# Design review: a nanobody against a Microbulbifer Tse2 toxin domain

The target was the Tse2 ADP-ribosyltransferase toxin domain-containing protein from Microbulbifer.

Target sequence: MSGNELYITYEELLKLEGFSSSSTGMIQAQGIDTMYLDDIQVIIANAKGVQALDREAINKLPLTGWVCRFPASMHPPHGLKLVRTDDHHFTIAPTRNMSLRKFETLVKELTVSAITIFKKQGRAV

Starting nanobody (VHH), numbered sequentially along the chain: DVQLVESGGGLVQPGGSLRLSCAASESTFSKYPMAWYRQGPGEQRELVAVILIDGRTDYADSVKGRFTISRDNAKNMVYLLMSNLRPEDTAVYYCNRFFREPWGQGTQVTVSS

The two are predicted to dock like this:
């Protein structure tokens, strides 16, 4: 596994929460491919999903906002996998096609394993 | 299955104080980070305070130094002590496990002279 602590921004997590609300309009899970099977939106298992960062990447991000920190020993729940996308970036992705609602539920379950939730300051001007 | 009942809101003058309470029905309450959120008129729900399982806390910049989150795990209670309240603190306040549903009905806080 990565052997590194991982960081997921709250804004990345929020992209999943507002799925049913069009007024917040941000159900664009950027980098997530979906399709409809009948009336059910399904996330495609193609190694895309929720972005996670290592310490180096989160420290360089100019974000001011809330961040979840996960221990290096973190294992995703059954149905999710951790995929390294480059040296400092990872994706929490579904292991198989599933409803988007189920994927959202599994990601929320993962947040139970967060050891720290903190307010990150962006870079000084 | 998890029920959250917020209370303690009301009408208060600027500079005043309120203590909000959150009662959770779940017996495993102490195993989760807890948070307070607020939603003002026409605004999105904002995370204002979090308290971790080990007792560490953090706050939104807009309330830091004025609000204090605490928890009583034996009673499944979370509190938000709000001091030096300002009109922009007017909102419905919700408690929840961090990044989880369901939401309670919330408790209205109105800061007005």
């Amino acid at each position: 596994m990565s052997g590194n602590e991982l960081y997921i921004t709250y804004e990345e997590l929020l992209k999943l929460e507002g799925f049913s609300s069009s007024s917040t309009g941000m159900i664009q899970a950027q980098g997530i491919d979906t399709m409809y099977l009948d009336d059910i939106q399904v996330i495609i298992a193609n190694a895309k999903g929720v972005q996670a960062l290592d310490r180096e990447a989160i420290n360089k991000l100019p974000l001011t906002g809330w961040v979840c920190r996960f221990p290096a020993s973190m294992h995703p729940p059954h149905g999710l996998k951790l995929v390294r996308t480059d040296d400092h970036h990872f994706t929490i992705a579904p292991t198989r096609n599933m409803s988007l609602r189920k994927f959202e539920t599994l990601v929320k379950e993962l947040t139970v394993s967060a050891i720290t939730i903190f307010k990150k300051q962006g870079r000084a001007v | 299955d998890v029920q959250l009942v917020e209370s303690g809101g009301g009408l208060v003058q600027p500079g005043g104080s309120l203590r909000l309470s959150c009662a959770a029905s779940e017996s495993t309450f102490s195993k989760y980070p807890m948070a307070w959120y607020r939603q003002g008129p026409g605004e999105q729900r904002e995370l204002v305070a979090v308290i971790l399982i080990d007792g560490r806390t953090d706050y939104a910049d807009s309330v830091k130094g004025r609000f204090t989150i605490s928890r009583d795990n034996a009673k499944n209670m979370v509190y938000l002590l709000m001091s030096n309240l300002r009109p922009e603190d007017t909102a419905v306040y919700y408690c929840n496990r961090f990044f989880r549903e369901p939401w309670g009905q919330g408790t209205q806080v109105t800061v007005s002279s």

Every statement about binding here comes from a prediction, with structures and outcomes alike computed rather than measured.

## Step 1: Pro33Ser + Val50Thr + Asp58Ser + Phe99Tyr

These edits, spread over all three CDRs, gave weaker predicted binding than the starting design, which remained the current lead. Originally, binder Pro33 and Val50 rested against target Ile117, Val50 and Asp58 met target Trp66, and Phe99 lay among target helix residues including Tyr10 and Leu13. The variant could not be placed reliably, so its contacts were unknown. Adding hydroxyl groups to largely nonpolar contacts may have been costly, but no single edit could be blamed.

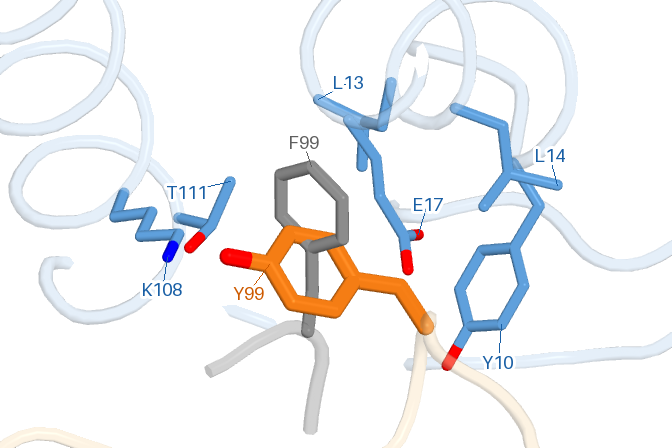
Phe99Tyr, with the old side chain in gray, the new one in orange, and target residues including Tyr10, Leu13 and Thr111 in blue. These views use one predicted model apiece and draw its polar contacts as dashes; the text goes by what most predictions agree on, which may be fewer bonds.

## Step 2: Phe99Arg

Predicted binding weakened with Phe99Arg alone, and the edit was dropped. In the current lead, this CDR3 phenylalanine touched target Tyr10, Leu13, Glu17, Lys108 and Thr111. No dependable arrangement emerged for the arginine variant. Although arginine could in principle pair with target Glu17, its charge probably suited neither the nonpolar part of the site nor the nearby Lys108.

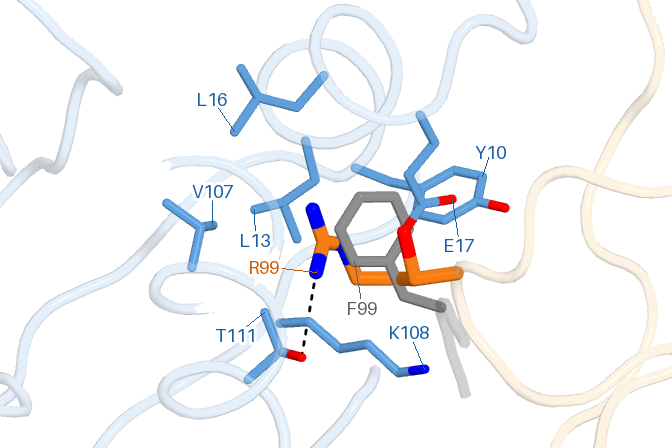
Phe99Arg among target residues including Tyr10, Leu13, Glu17 and Lys108.

## Step 3: Tyr32Thr + Asp58Trp + Phe99His + Arg100Gln

This combination was predicted to bind more weakly than the current lead and was set aside. Binder Tyr32 in CDR1 had leaned on target Val112, and Asp58 in CDR2 had hydrogen-bonded to the backbone of target Lys119. In CDR3, Phe99 and Arg100 had both contacted target Lys108. The variant's position was uncertain. A bulky indole at 58 or a more polar ring at 99 could have contributed, though the effects were inseparable.

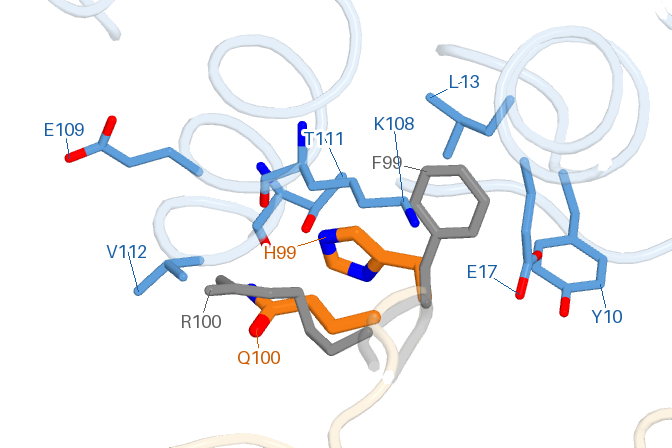
Phe99His + Arg100Gln, laid onto the earlier design's pose, near target Tyr10, Leu13, Lys108 and Val112.

## Step 4: Phe99Met

Phe99Met strengthened predicted binding, and the variant became the current lead. The methionine kept the phenylalanine's contacts with target Tyr10, Leu13 and Thr111 while giving up those with the charged Glu17 and Lys108. Methionine is hydrophobic but unbranched and flexible, so it may have settled against these helices more easily than a rigid ring.

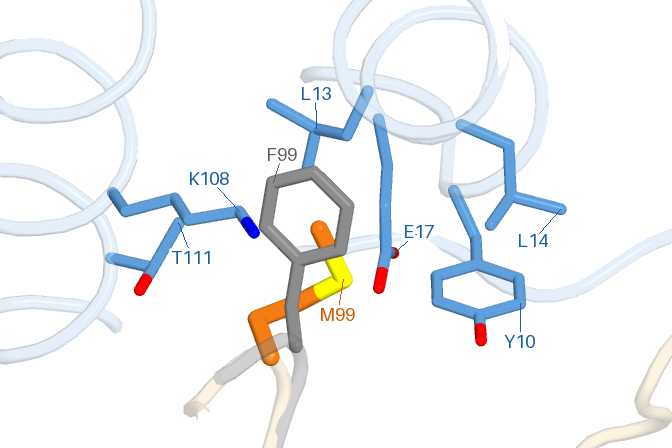
Phe99Met with target Tyr10, Leu13, Leu14, Glu17, Lys108 and Thr111.

## Step 5: Arg56Ser

Predicted binding was essentially unchanged by Arg56Ser, so the current lead kept its arginine. That CDR2 residue had hydrogen-bonded to the backbone of target Ile115, but it also sat near the like charge of target Arg69. Serine made no lasting contact. Elsewhere, binder Glu101 lost both its salt bridge to target Lys108 and its unfavorable proximity to target Glu104. Lost attractions and relieved repulsions may have roughly cancelled.

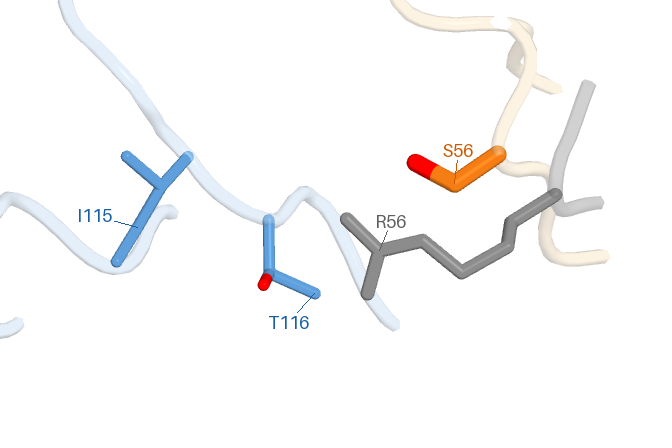
Arg56Ser beside target Ile115 and Thr116.

## Step 6: Asp58Gln

With Asp58Gln, predicted binding became far weaker, and the edit was discarded. The binder's aspartate had fitted against target Trp66, Phe118 and Lys119 and formed a hydrogen bond to the Lys119 backbone. The glutamine variant had no well-defined placement. Glutamine removes the charge and adds a methylene, and the extra reach may have put its polar end out of register with the target strand.

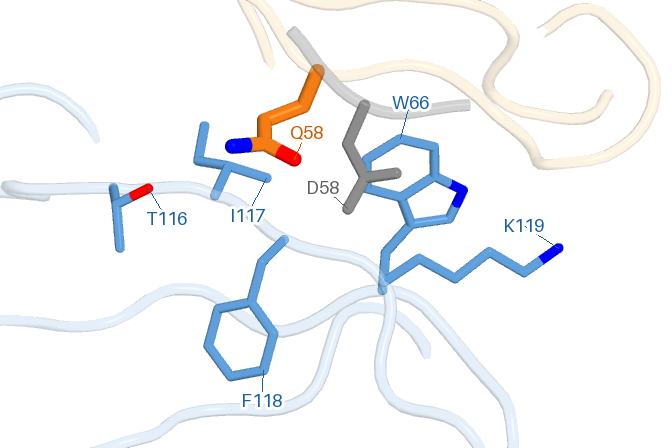
Asp58Gln near target Trp66, Ile117, Phe118 and Lys119.

## Step 7: Asp58Tyr + Tyr59Met + Met99Gln + Glu101Leu

Together these edits made predicted binding far weaker, leaving the current lead in place. They replaced the aspartate that bonded to target Lys119, a CDR2 tyrosine that only grazed target Trp66 and Lys119, the methionine against target Tyr10 and Leu13, and the CDR3 glutamate paired with target Lys108. The modelled complex was too uncertain to show new contacts. Disturbing the strand and helix sides of the interface at once was a plausible cause.

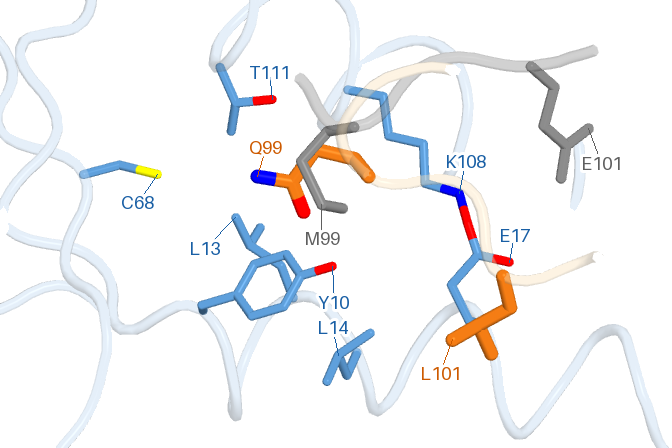
Met99Gln + Glu101Leu with target residues including Tyr10, Leu13, Glu17 and Lys108.

## Step 8: Val50Tyr

Far weaker predicted binding followed Val50Tyr, and valine was retained. This compact CDR2 side chain had nestled against target Trp66 and Ile117, both hydrophobic strand residues. The tyrosine variant could not be positioned with confidence. Its much larger ring probably lacked room and kept the surrounding surfaces apart.

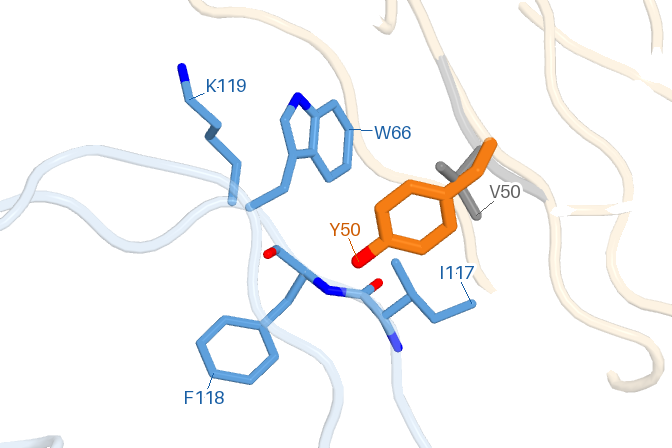
Val50Tyr, laid onto the earlier design's pose, with target Trp66, Ile117, Phe118 and Lys119.

## Step 9: Tyr59Asn

The Tyr59Asn variant had weaker predicted binding and was not kept. Binder Tyr59 had only brushed target Trp66 and Lys119, and the asparagine variant gave no trustworthy geometry, so the contacts did not explain the loss. The tyrosine may have helped support CDR2 next to binder Asp58.

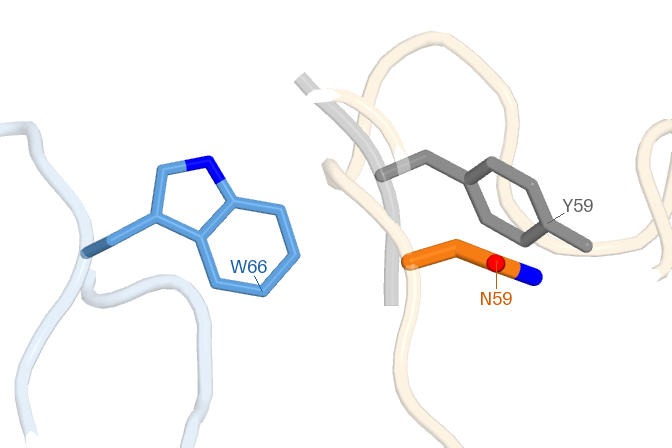
Tyr59Asn beside target Trp66.

## Step 10: Arg56Ser + Asp58Gln + Met99Lys + Arg100Glu

Predicted binding fell far below that of the current lead, and none of these edits went forward. Binder Arg56, Asp58 and Arg100 had hydrogen-bonded to the target backbone at Ile115, Lys119 and Lys108, respectively. How the variant sat was unresolved. Asp58Gln had been very damaging alone and might have accounted for the result, while Met99Lys also brought a charge to the position facing target Tyr10 and Leu13.

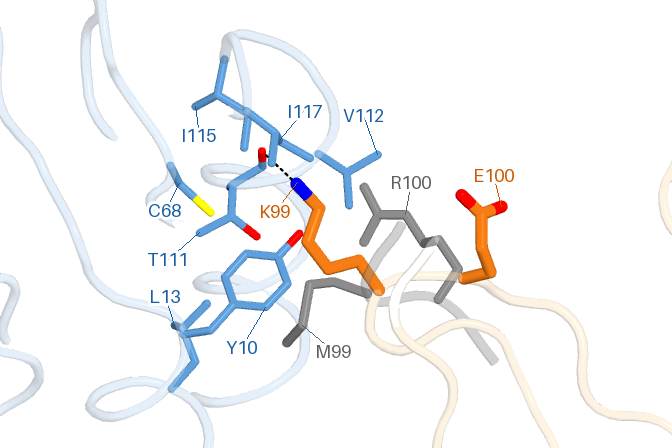
Met99Lys + Arg100Glu with target residues including Tyr10, Leu13, Thr111 and Val112.

## Step 11: Val50Leu + Leu52Trp + Phe98Met + Met99Ile

This set was predicted to bind far more weakly, so the current lead stood. In CDR2, Val50 had contacted target Trp66 and Ile117, and Leu52 had met target Thr116 and Ile117. In CDR3, Phe98 had spanned target Tyr10, Cys68 and Ile117, with Met99 alongside on the helices. No reliable binding mode was found for the variant. All the replacements were hydrophobic, which suggested that size and branching mattered in this core as well as nonpolar character.

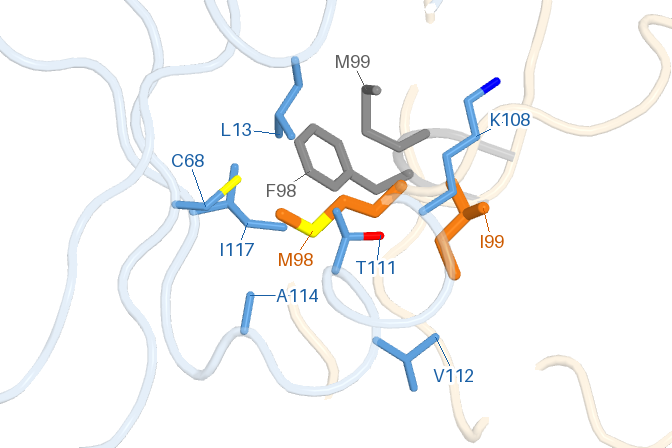
Phe98Met + Met99Ile, laid onto the earlier design's pose, near target Leu13, Cys68, Thr111 and Ile117.

## Step 12: Arg100Gly

Predicted binding grew stronger with Arg100Gly, which joined Phe99Met in the current lead. The CDR3 arginine had hydrogen-bonded to the backbone of target Lys108, whereas glycine made no persistent contact, so direct contacts did not account for the gain. Glycine may have let the loop adopt a more favorable shape, or removing a bulky positive side chain near target Lys108 may have helped.

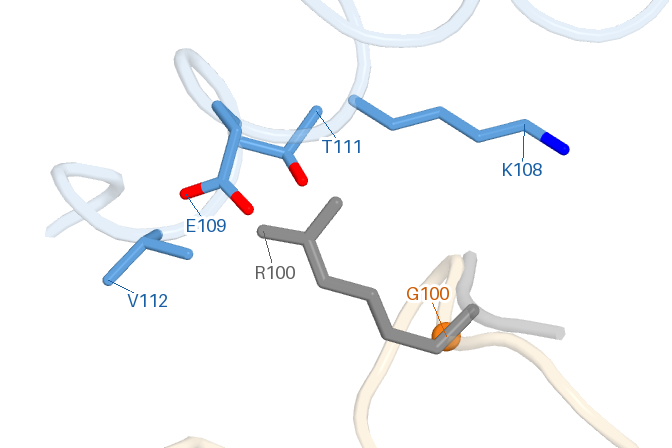
Arg100Gly near target Lys108, Glu109, Thr111 and Val112.

## Step 13: Lys31Arg

Lys31Arg left predicted binding about where it was and was not adopted at this step. Neither lysine nor arginine at this CDR1 position engaged the target consistently. Exchanging one long positive side chain for another presumably changed little while it had no partner.

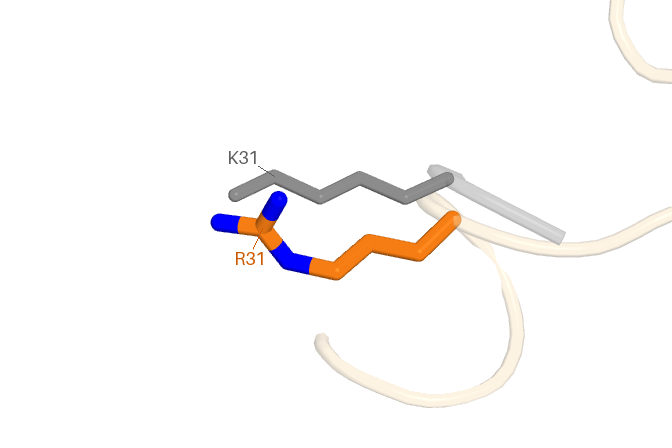
Lys31Arg, with no target residue close enough to be drawn.

## Step 14: Thr28Ser + Lys31Arg + Ile53Gly + Asp58Asn

Stronger predicted binding came with this combination, and all four edits entered the current lead. Binder positions 28 in CDR1 and 53 in CDR2 had no stable target contact before or after, but Arg31 now formed a salt bridge with target Glu109. Asn58 stayed against target Trp66 and Phe118, while its other packing contact and its backbone hydrogen bond shifted from target Lys119 to Ile117. In the framework, Leu47 lost its contact with target Tyr10, and Asp61 lost its salt bridge to target Lys119.

Asparagine is close to aspartate in size and can donate a hydrogen bond, which may have suited the strand. It was never tried alone, however, and Lys31Arg alone had been neutral, so the gain belonged to the set.

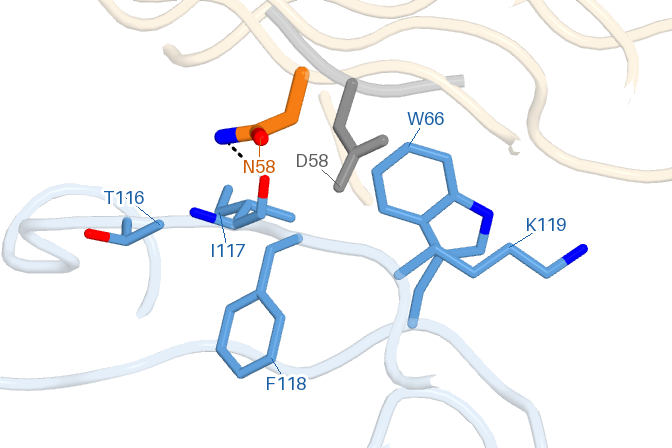
Asp58Asn with target Trp66, Thr116, Ile117, Phe118 and Lys119.

## Step 15: Asn58His

Asn58His made predicted binding far weaker, and the current lead kept asparagine. Histidine still lay against target Trp66, Ile117 and Phe118, but it hydrogen-bonded to target Thr116 in place of the Ile117 backbone. Taken with Asp58Gln, this suggested that the position needed a short side chain able to meet the strand's backbone precisely, and that keeping the same neighbors was not enough.

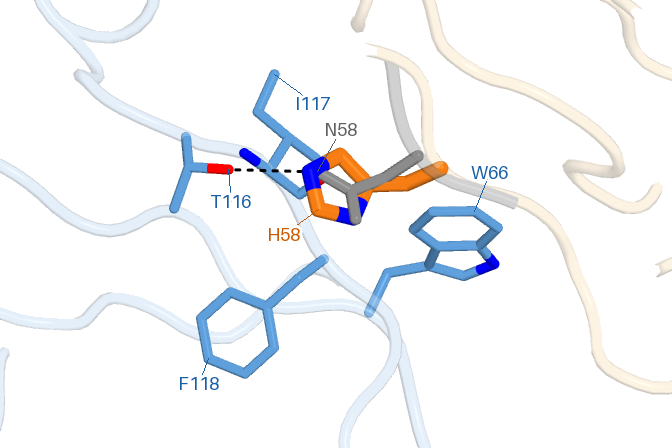
Asn58His beside target Trp66, Thr116, Ile117 and Phe118.

## Step 16: Asp54Asn

Predicted binding held level with Asp54Asn, and the current lead was unchanged. The CDR2 aspartate had made no regular contact, and the asparagine only skimmed target Ile115. Binder Leu52 gained contacts with target Ile115 and Thr116, but these additions apparently offered little net benefit.

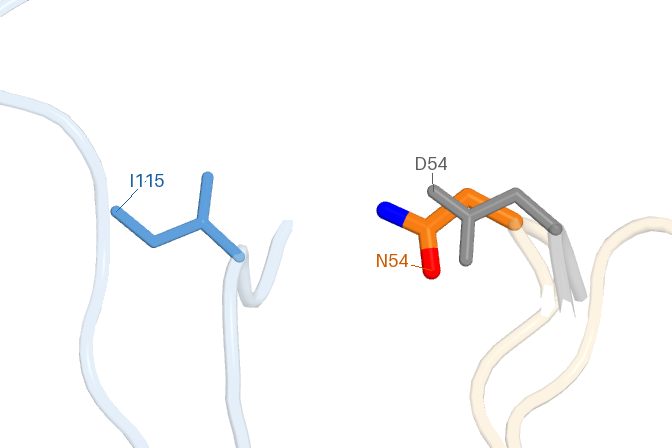
Asp54Asn near target Ile115.

## Step 17: Tyr32Asp + Pro33Ala + Leu52Pro + Arg56Asn

These edits gave far weaker predicted binding and were rejected. Binder Asp32 still touched target Val112 but lacked the tyrosine's hydrogen bond to target Glu109. Ala33 traded the proline's packing against target Ile117 for a backbone-to-backbone hydrogen bond with target Val112. Pro52 gave up the leucine's contact with target Ile117 and scarcely reached Ile115, while Asn56 lost the arginine's bond to the Ile115 backbone.

The salt bridge from binder Arg31 to target Glu109 also disappeared, as did the contact between binder Phe98 and target Thr111. Reduced cover over Ile117 and the loss of Glu109's partners probably outweighed the new hydrogen bond.

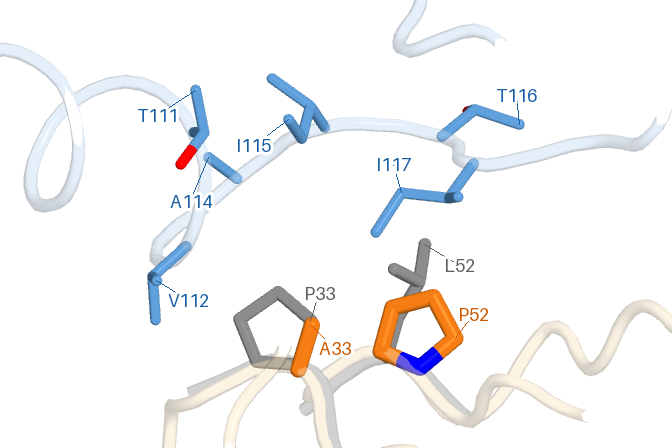
Pro33Ala + Leu52Pro with target residues including Val112, Ile115, Thr116 and Ile117.

## The final design

The best design was the one from step 14, carrying Thr28Ser + Lys31Arg + Ile53Gly + Asp58Asn + Phe99Met + Arg100Gly. Its predicted binding was far stronger than the starting design's, although the modelled interface was only moderately confident.

Final sequence: DVQLVESGGGLVQPGGSLRLSCAASESSFSRYPMAWYRQGPGEQRELVAVILGDGRTNYADSVKGRFTISRDNAKNMVYLLMSNLRPEDTAVYYCNRFMGEPWGQGTQVTVSS

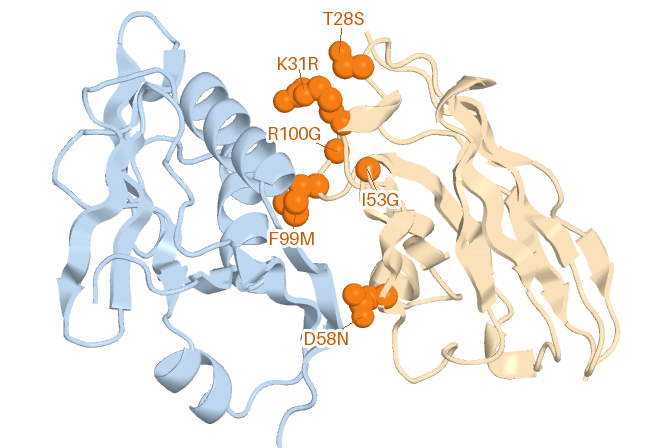
The whole final complex, with the target in pale blue, the binder in pale orange, and side chains that differ from the start as orange spheres.

## What this target wants from a binder

The predictions favored a closely fitted hydrophobic core over target Trp66 and Ile117. Binder Pro33, Val50, Leu52 and Phe98 surrounded Ile117, while framework Leu47 met Trp66 through packing and a backbone hydrogen bond. At binder position 50, compact valine fared far better than tyrosine. Position 58 did best with a short polar residue, asparagine or aspartate, bonded to the target strand's backbone.

Against the target helices, the predictions preferred flexible, nonpolar methionine at binder position 99, facing target Tyr10 and Leu13, followed by glycine at 100. Polar contacts completed the final interface: binder Arg31 and Tyr32 with target Glu109, and binder Glu101 with target Lys108. Their individual value was not established, and single edits at binder positions 31, 54 and 56 made little difference.

The predictions argued against tyrosine at binder position 50, glutamine or histidine at 58, asparagine at 59 and arginine at 99. They also disfavored replacing several core residues at once, even with other hydrophobic side chains.